Q: How does a binder cover a patch where oily side chains lie among charged ones, without leaving those charges short of partners? The target is the crp-type helix-turn-helix domain of the nitrogen fixation regulation protein FixK from Azorhizobium caulinodans.

Target sequence: KTAQERVGSFLLDLARRSGTTNASHVTEVTLAMSRQDIADFLGLTIETVSRTLTYLEEQGTISLPSSRRVLLRDRS

Starting minibinder, 85 residues: PPTEEERERVREEGERRYRALFREMMRLRKAGEMDEEAYERILGELHEVEDLLRRYGLVQEVHMVDFIMDVLRKIYAERKRALAQ

Here is the predicted structure of the unmutated complex.
């Protein structure tokens, strides 16, 4: 699995478990874990996690309004 | 009823605790040291954090703890399978 797939799957799993979804089908997740913790969990470097999050945001797949908040549109 | 300041303090404490536990779980996984004693200790600590967060109605944080407990179970199962080999 690619870094992109690992990070994406991680975010979707968190969104399903702890996300808050609004009427426009946007789900917000607050990341209580550091970038380092995410990297350790996924078997990636912190640099790779950070680059992948930026890439996903540039593609429009997620929004990063702050370092701890992620917004996802609900499309499975 | 708890104030918003009290809820925020509990949220911060709970997050600090389960973040530290998650980091310890990653260390133990990497070292191959997630034995039954470590598993039970960490699970018990996670339950304490979950109870605290639930008492203050911090539902999103409770669900984060549930996710972390699932990760703990997977690491322990992984370790047990490795030892049976």

A: It needs both nonpolar and polar contacts, supplied here by its first and third helices. All structures are computed, so every effect on binding is a prediction rather than a measurement. Each design is compared with the parent sequence, meaning the best so far.

Q: Binder H63, in helix 3, lies against target R17 and S18 and hydrogen-bonds to the R17 backbone. What does H63->L do?

A: Predicted affinity is about the same, so the parent sequence stays. Leucine keeps only the S18 contact, suggesting that histidine's hydrogen bond brings little net benefit.

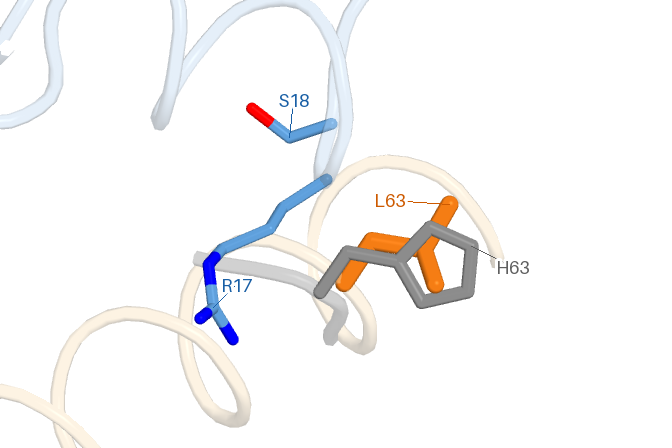
H63->L beside target R17 and S18, with the old side chain gray, the new one orange and target residues blue. The close-ups each come from a single predicted structure, whose polar contacts are dashed; the text counts only contacts that most of the models share.

Q: Its neighbor M64 touches target L14. What about M64->Q?

A: The calculation disfavors it, and methionine stays. No reliable bound structure emerges, so contacts cannot explain why.

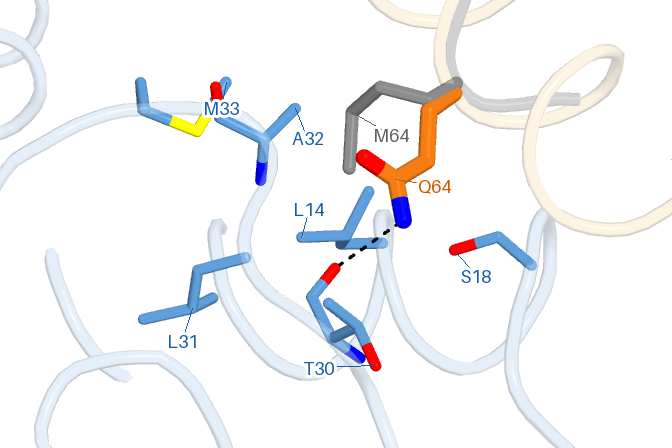
M64->Q with target L14, S18 and T30 through M33.

Q: Binder Q60, also in helix 3, hydrogen-bonds to target T20. How does Q60->H fare?

A: The predicted effect is neutral, and the mutation is dropped. Histidine keeps that bond and adds others to the backbone of target S18 and G19, perhaps only replacing bonds to water.

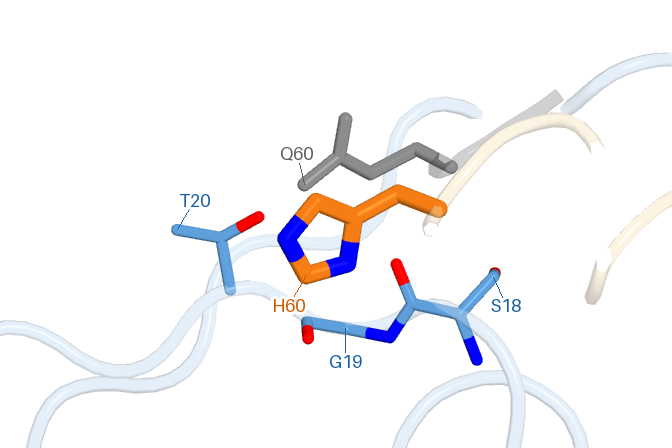
Q60->H with target S18, G19 and T20.

Q: In helix 1, R19 rests on target A32 and hydrogen-bonds to its backbone. And R19->Q?

A: Predicted affinity holds level, and arginine remains. Glutamine preserves both contacts and reaches target M33, so the positive charge seems dispensable.

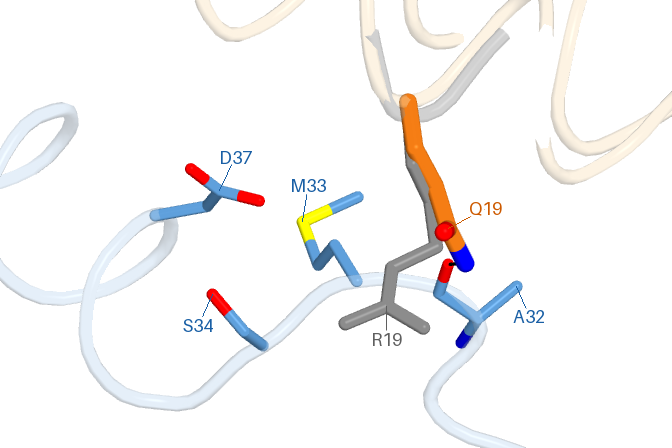
R19->Q with target A32, M33, S34 and D37.

Q: One turn along, R23 only grazes target D37. What comes of R23->K?

A: The calculation has no real preference, leaving the parent sequence unchanged. Lysine forms a salt bridge with D37, whose benefit may be offset by the cost of shedding water.

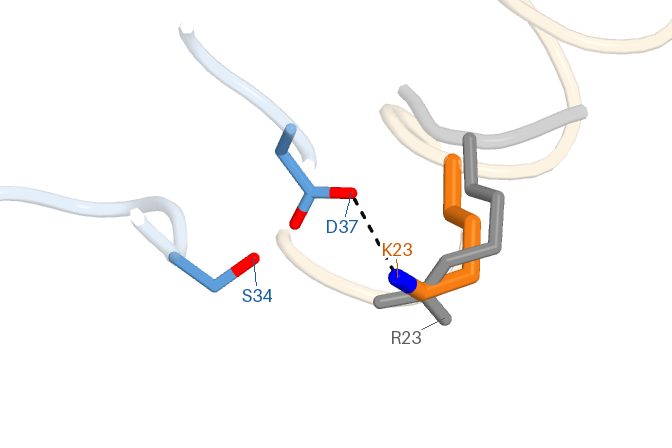
R23->K with target S34 and D37.

Q: What if H63->G removes the side chain lying against target R17 and S18?

A: Predicted affinity increases greatly, and this becomes the parent sequence. Glycine hardly touches either residue, while binder Q60 gains a backbone hydrogen bond with S18. Since leucine offers no gain, the likely benefit is room for helix 3 to settle against the target.

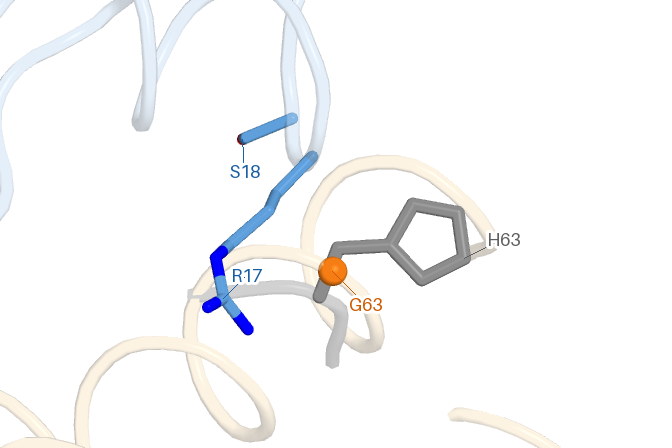
H63->G with target R17 and S18.

Q: Binder Y18 touches target A32, R19 touches target A32 and R68, and M26 covers target D37, D40 and F41. In helix 3, F67 meets target F10, D13, L14, R17 and F41. What about Y18->Q, R19->D, M26->N and F67->V together?

A: Their combined predicted effect is neutral, and none is kept. Q18 still touches A32, D19 replaces a like-charge pairing with a salt bridge to R68, and N26 hydrogen-bonds to the D37 backbone. V67 reaches only L14 and R17. Polar gains may balance lost packing, but the individual effects cannot be separated.

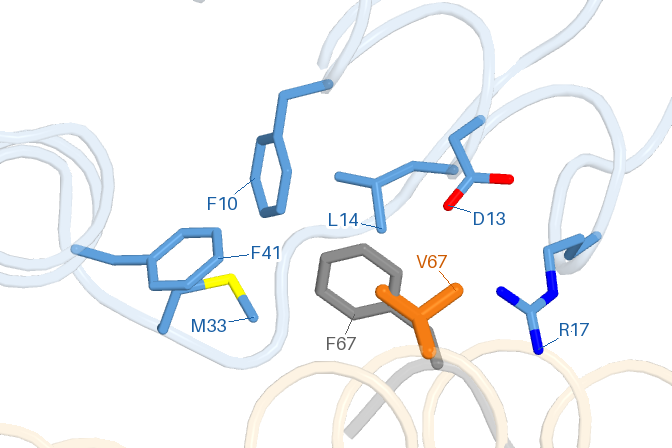
F67->V with target F10, D13, L14, R17, M33 and F41.

Q: Binder G63 makes scant contact with target R17 and S18. What happens with G63->W?

A: The predicted effect is strongly negative, so glycine stays. There is no dependable pose, but crowding by the large ring would fit glycine's advantage over histidine and leucine.

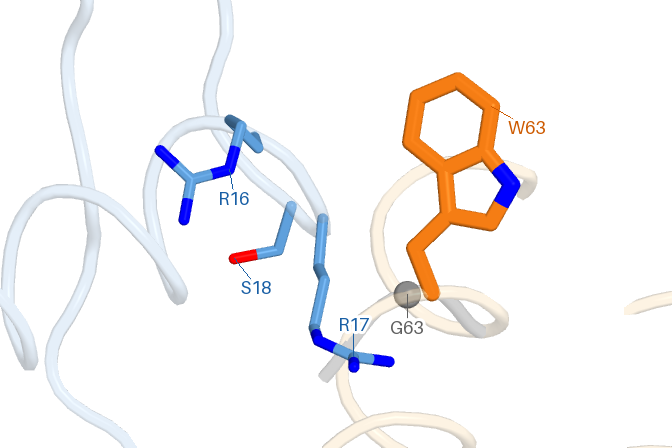
G63->W with target R16, R17 and S18.

Q: In helix 1, R29 hydrogen-bonds to the backbone of target D40 and F41. Does R29->N matter?

A: Predicted affinity scarcely moves, and arginine is retained. Asparagine has no lasting target contact, suggesting those bonds contribute little.

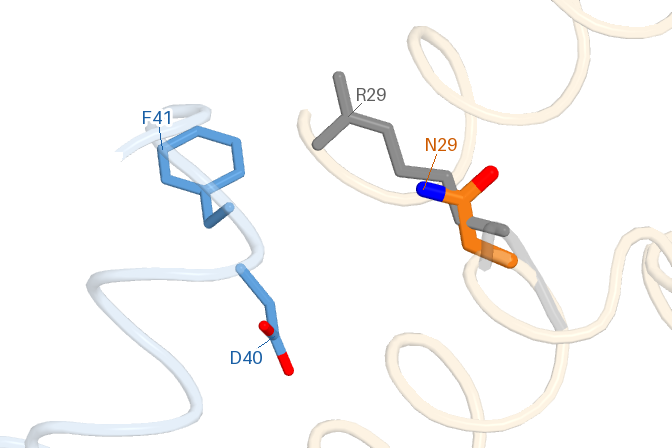
R29->N with target D40 and F41.

Q: And M26->H, where the binder's methionine lies across target D37, D40 and F41?

A: Predicted affinity decreases sharply, and the mutation is discarded. Histidine touches only F41. Its rigid ring may follow this surface poorly. Polarity alone is a doubtful explanation, since asparagine is tolerated in the combined design.

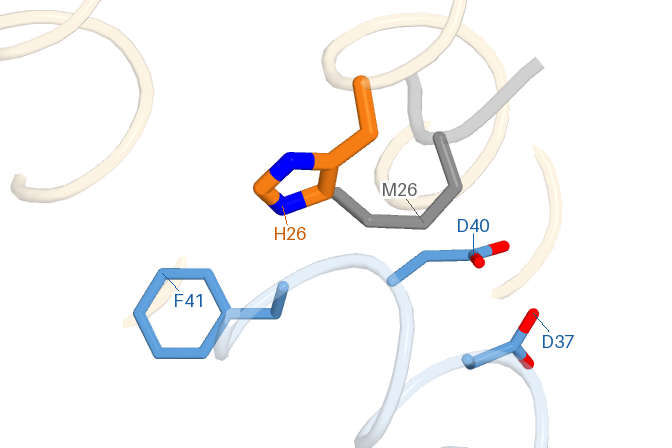
M26->H with target D37, D40 and F41.

Q: With G63 in place, binder M64 touches target L14, S18 and A32. What does M64->Q do here?

A: The calculation favors it, and it joins the parent sequence. Glutamine hydrogen-bonds to target S18 and the backbone of target T30. The same mutation is disfavored beside H63, so glycine may allow an approach that suits glutamine.

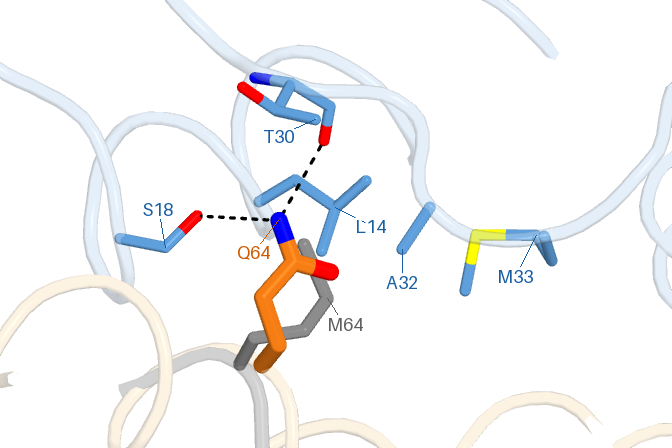
M64->Q with target L14, S18, T30, A32 and M33.

Q: Farther along helix 3, A77 has no stable target contact. What about A77->E?

A: Predicted binding is essentially unchanged, and alanine stays. Glutamate does not engage the target either, which probably explains the indifference.

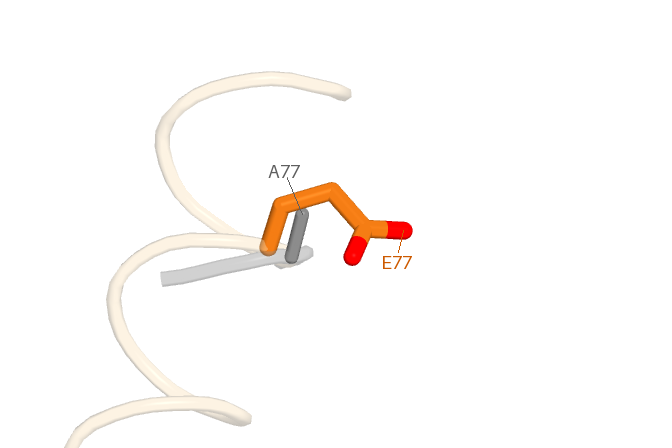
A77->E, with no target residue near enough to draw.

Q: In helix 1, F22 nestles against target M33, D37 and F41. How does F22->Y fare?

A: It is heavily disfavored by the calculation and is not kept. No trustworthy pose results. The added hydroxyl may lack room or a hydrogen-bond partner in this largely nonpolar spot.

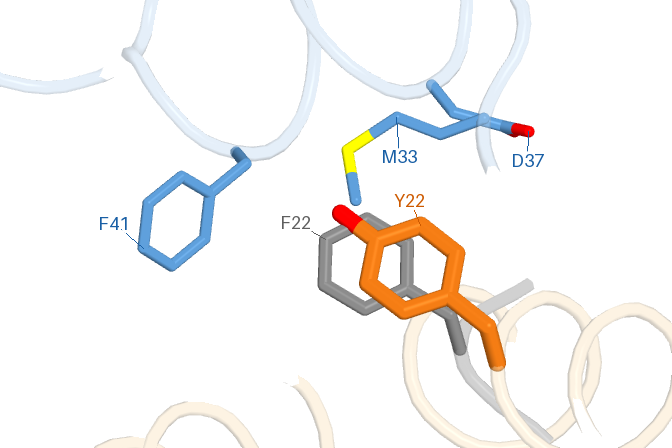
F22->Y with target M33, D37 and F41.

Q: Binder K30, in the same helix, touches target D40 and forms a salt bridge with it. What follows from K30->H?

A: A large decrease in predicted affinity, so lysine remains. Histidine loses steady contact with the target, probably because it is shorter and mostly uncharged.

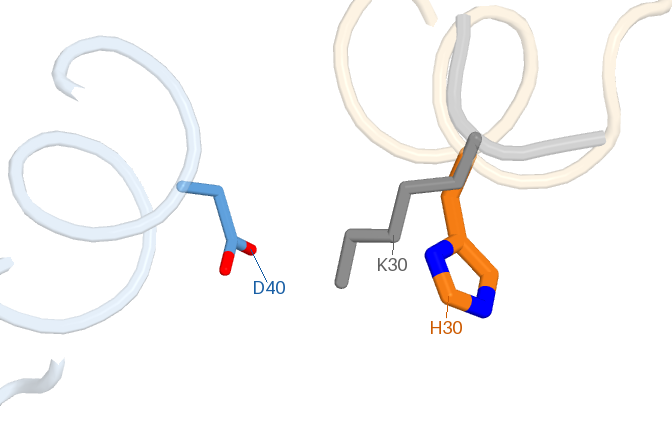
K30->H with target D40.

Q: Binder Q64 hydrogen-bonds to target S18 and T30. What does Q64->P do?

A: Its predicted effect is severely negative, and glutamine stays. The complex cannot be modeled with confidence. Proline lacks a backbone amide hydrogen and likely distorts helix 3.

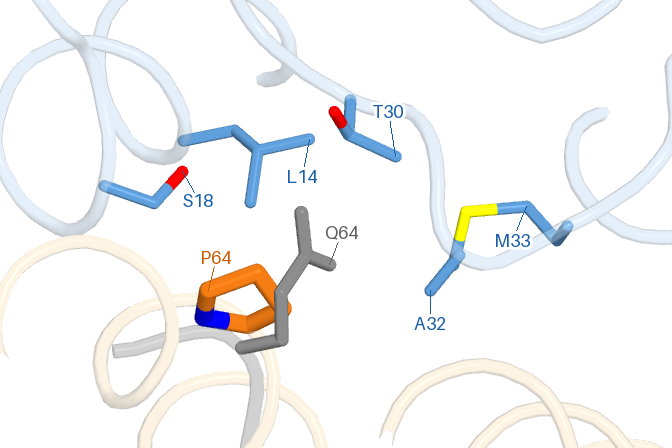
Q64->P with target L14, S18, T30, A32 and M33.

Q: And Q64->A, at that same contact with target S18 and T30?

A: The calculation rates it about equal, so the parent sequence stands. Alanine only brushes target S18 and A32, while binder R19 shifts its hydrogen bond to the backbone of target L31. Glutamine's bonds thus seem optional, and fitting the space within an intact helix may matter more.

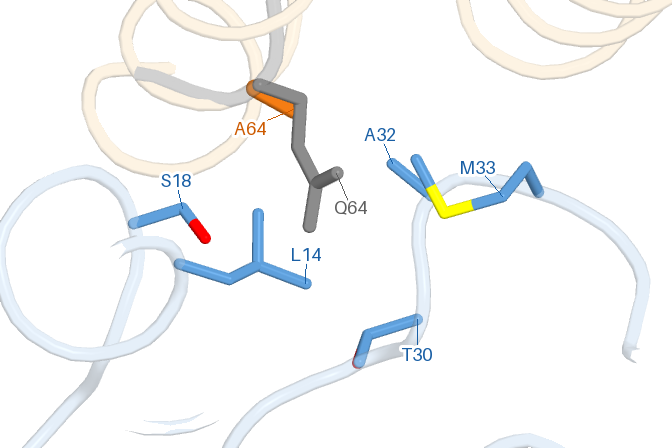
Q64->A with target L14, S18, T30, A32 and M33.

Q: Binder D66, in helix 3, forms a salt bridge with target R17. Binder A77 has no steady target contact, nor do I42 and E50 in helix 2. What about I42->V, E50->R, D66->K and A77->E together?

A: The predicted effect is slightly positive, and all four are kept. K66 lies against R17, while the other three make no lasting target contact. Binder K74 gains a salt bridge with target D13, and binder F67 loses contact with target F41. No single mutation can take the credit, and A77->E alone is neutral.

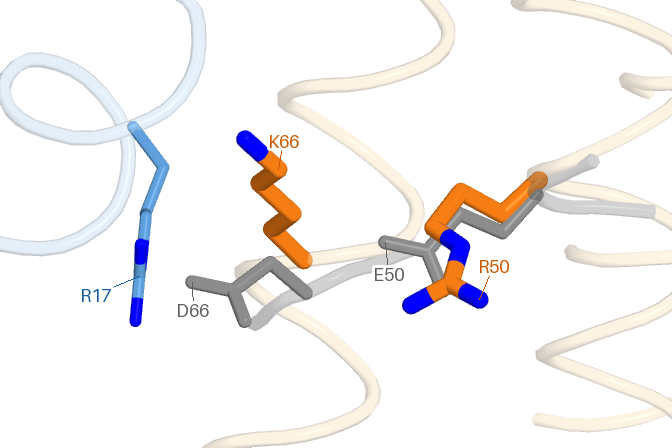
D66->K and E50->R with target R17.

Q: Which design is best overall?

A: That last one, which carries I42->V, E50->R, H63->G, M64->Q, D66->K and A77->E. Its interface is confidently modeled, and the calculation favors it far above the start.

Final sequence: PPTEEERERVREEGERRYRALFREMMRLRKAGEMDEEAYERVLGELHEVRDLLRRYGLVQEVGQVKFIMDVLRKIYEERKRALAQ

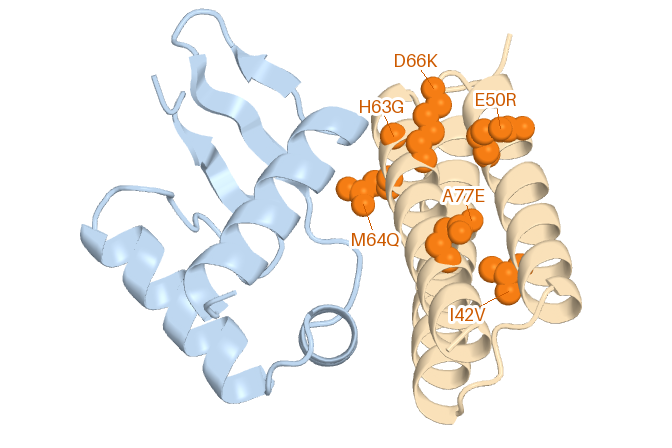
The final complex, with the target pale blue, the binder pale orange and side chains that differ from the start as orange spheres.

Q: What does this target want from a binder?

A: The predictions favor glycine at binder position 63, facing target R17 and S18, and, once it is there, glutamine or alanine at 64. In helix 1 they favor phenylalanine at 22 and flexible methionine at 26, both over target D37 and F41. They also prefer lysine to histidine at 30, although its bridge to target D40 does not persist in the final model.

Binder F67 covers target F10, L14 and M33, though valine is tolerated alongside other mutations, and binder V71 covers target F41. Binder E15, R23, D70 and K74 pair with target R68, D37, R17 and D13, respectively, but extra polar contacts often bring no predicted gain. The calculation argues against bulk at 63, proline at 64, tyrosine at 22 and histidine at 26 or 30.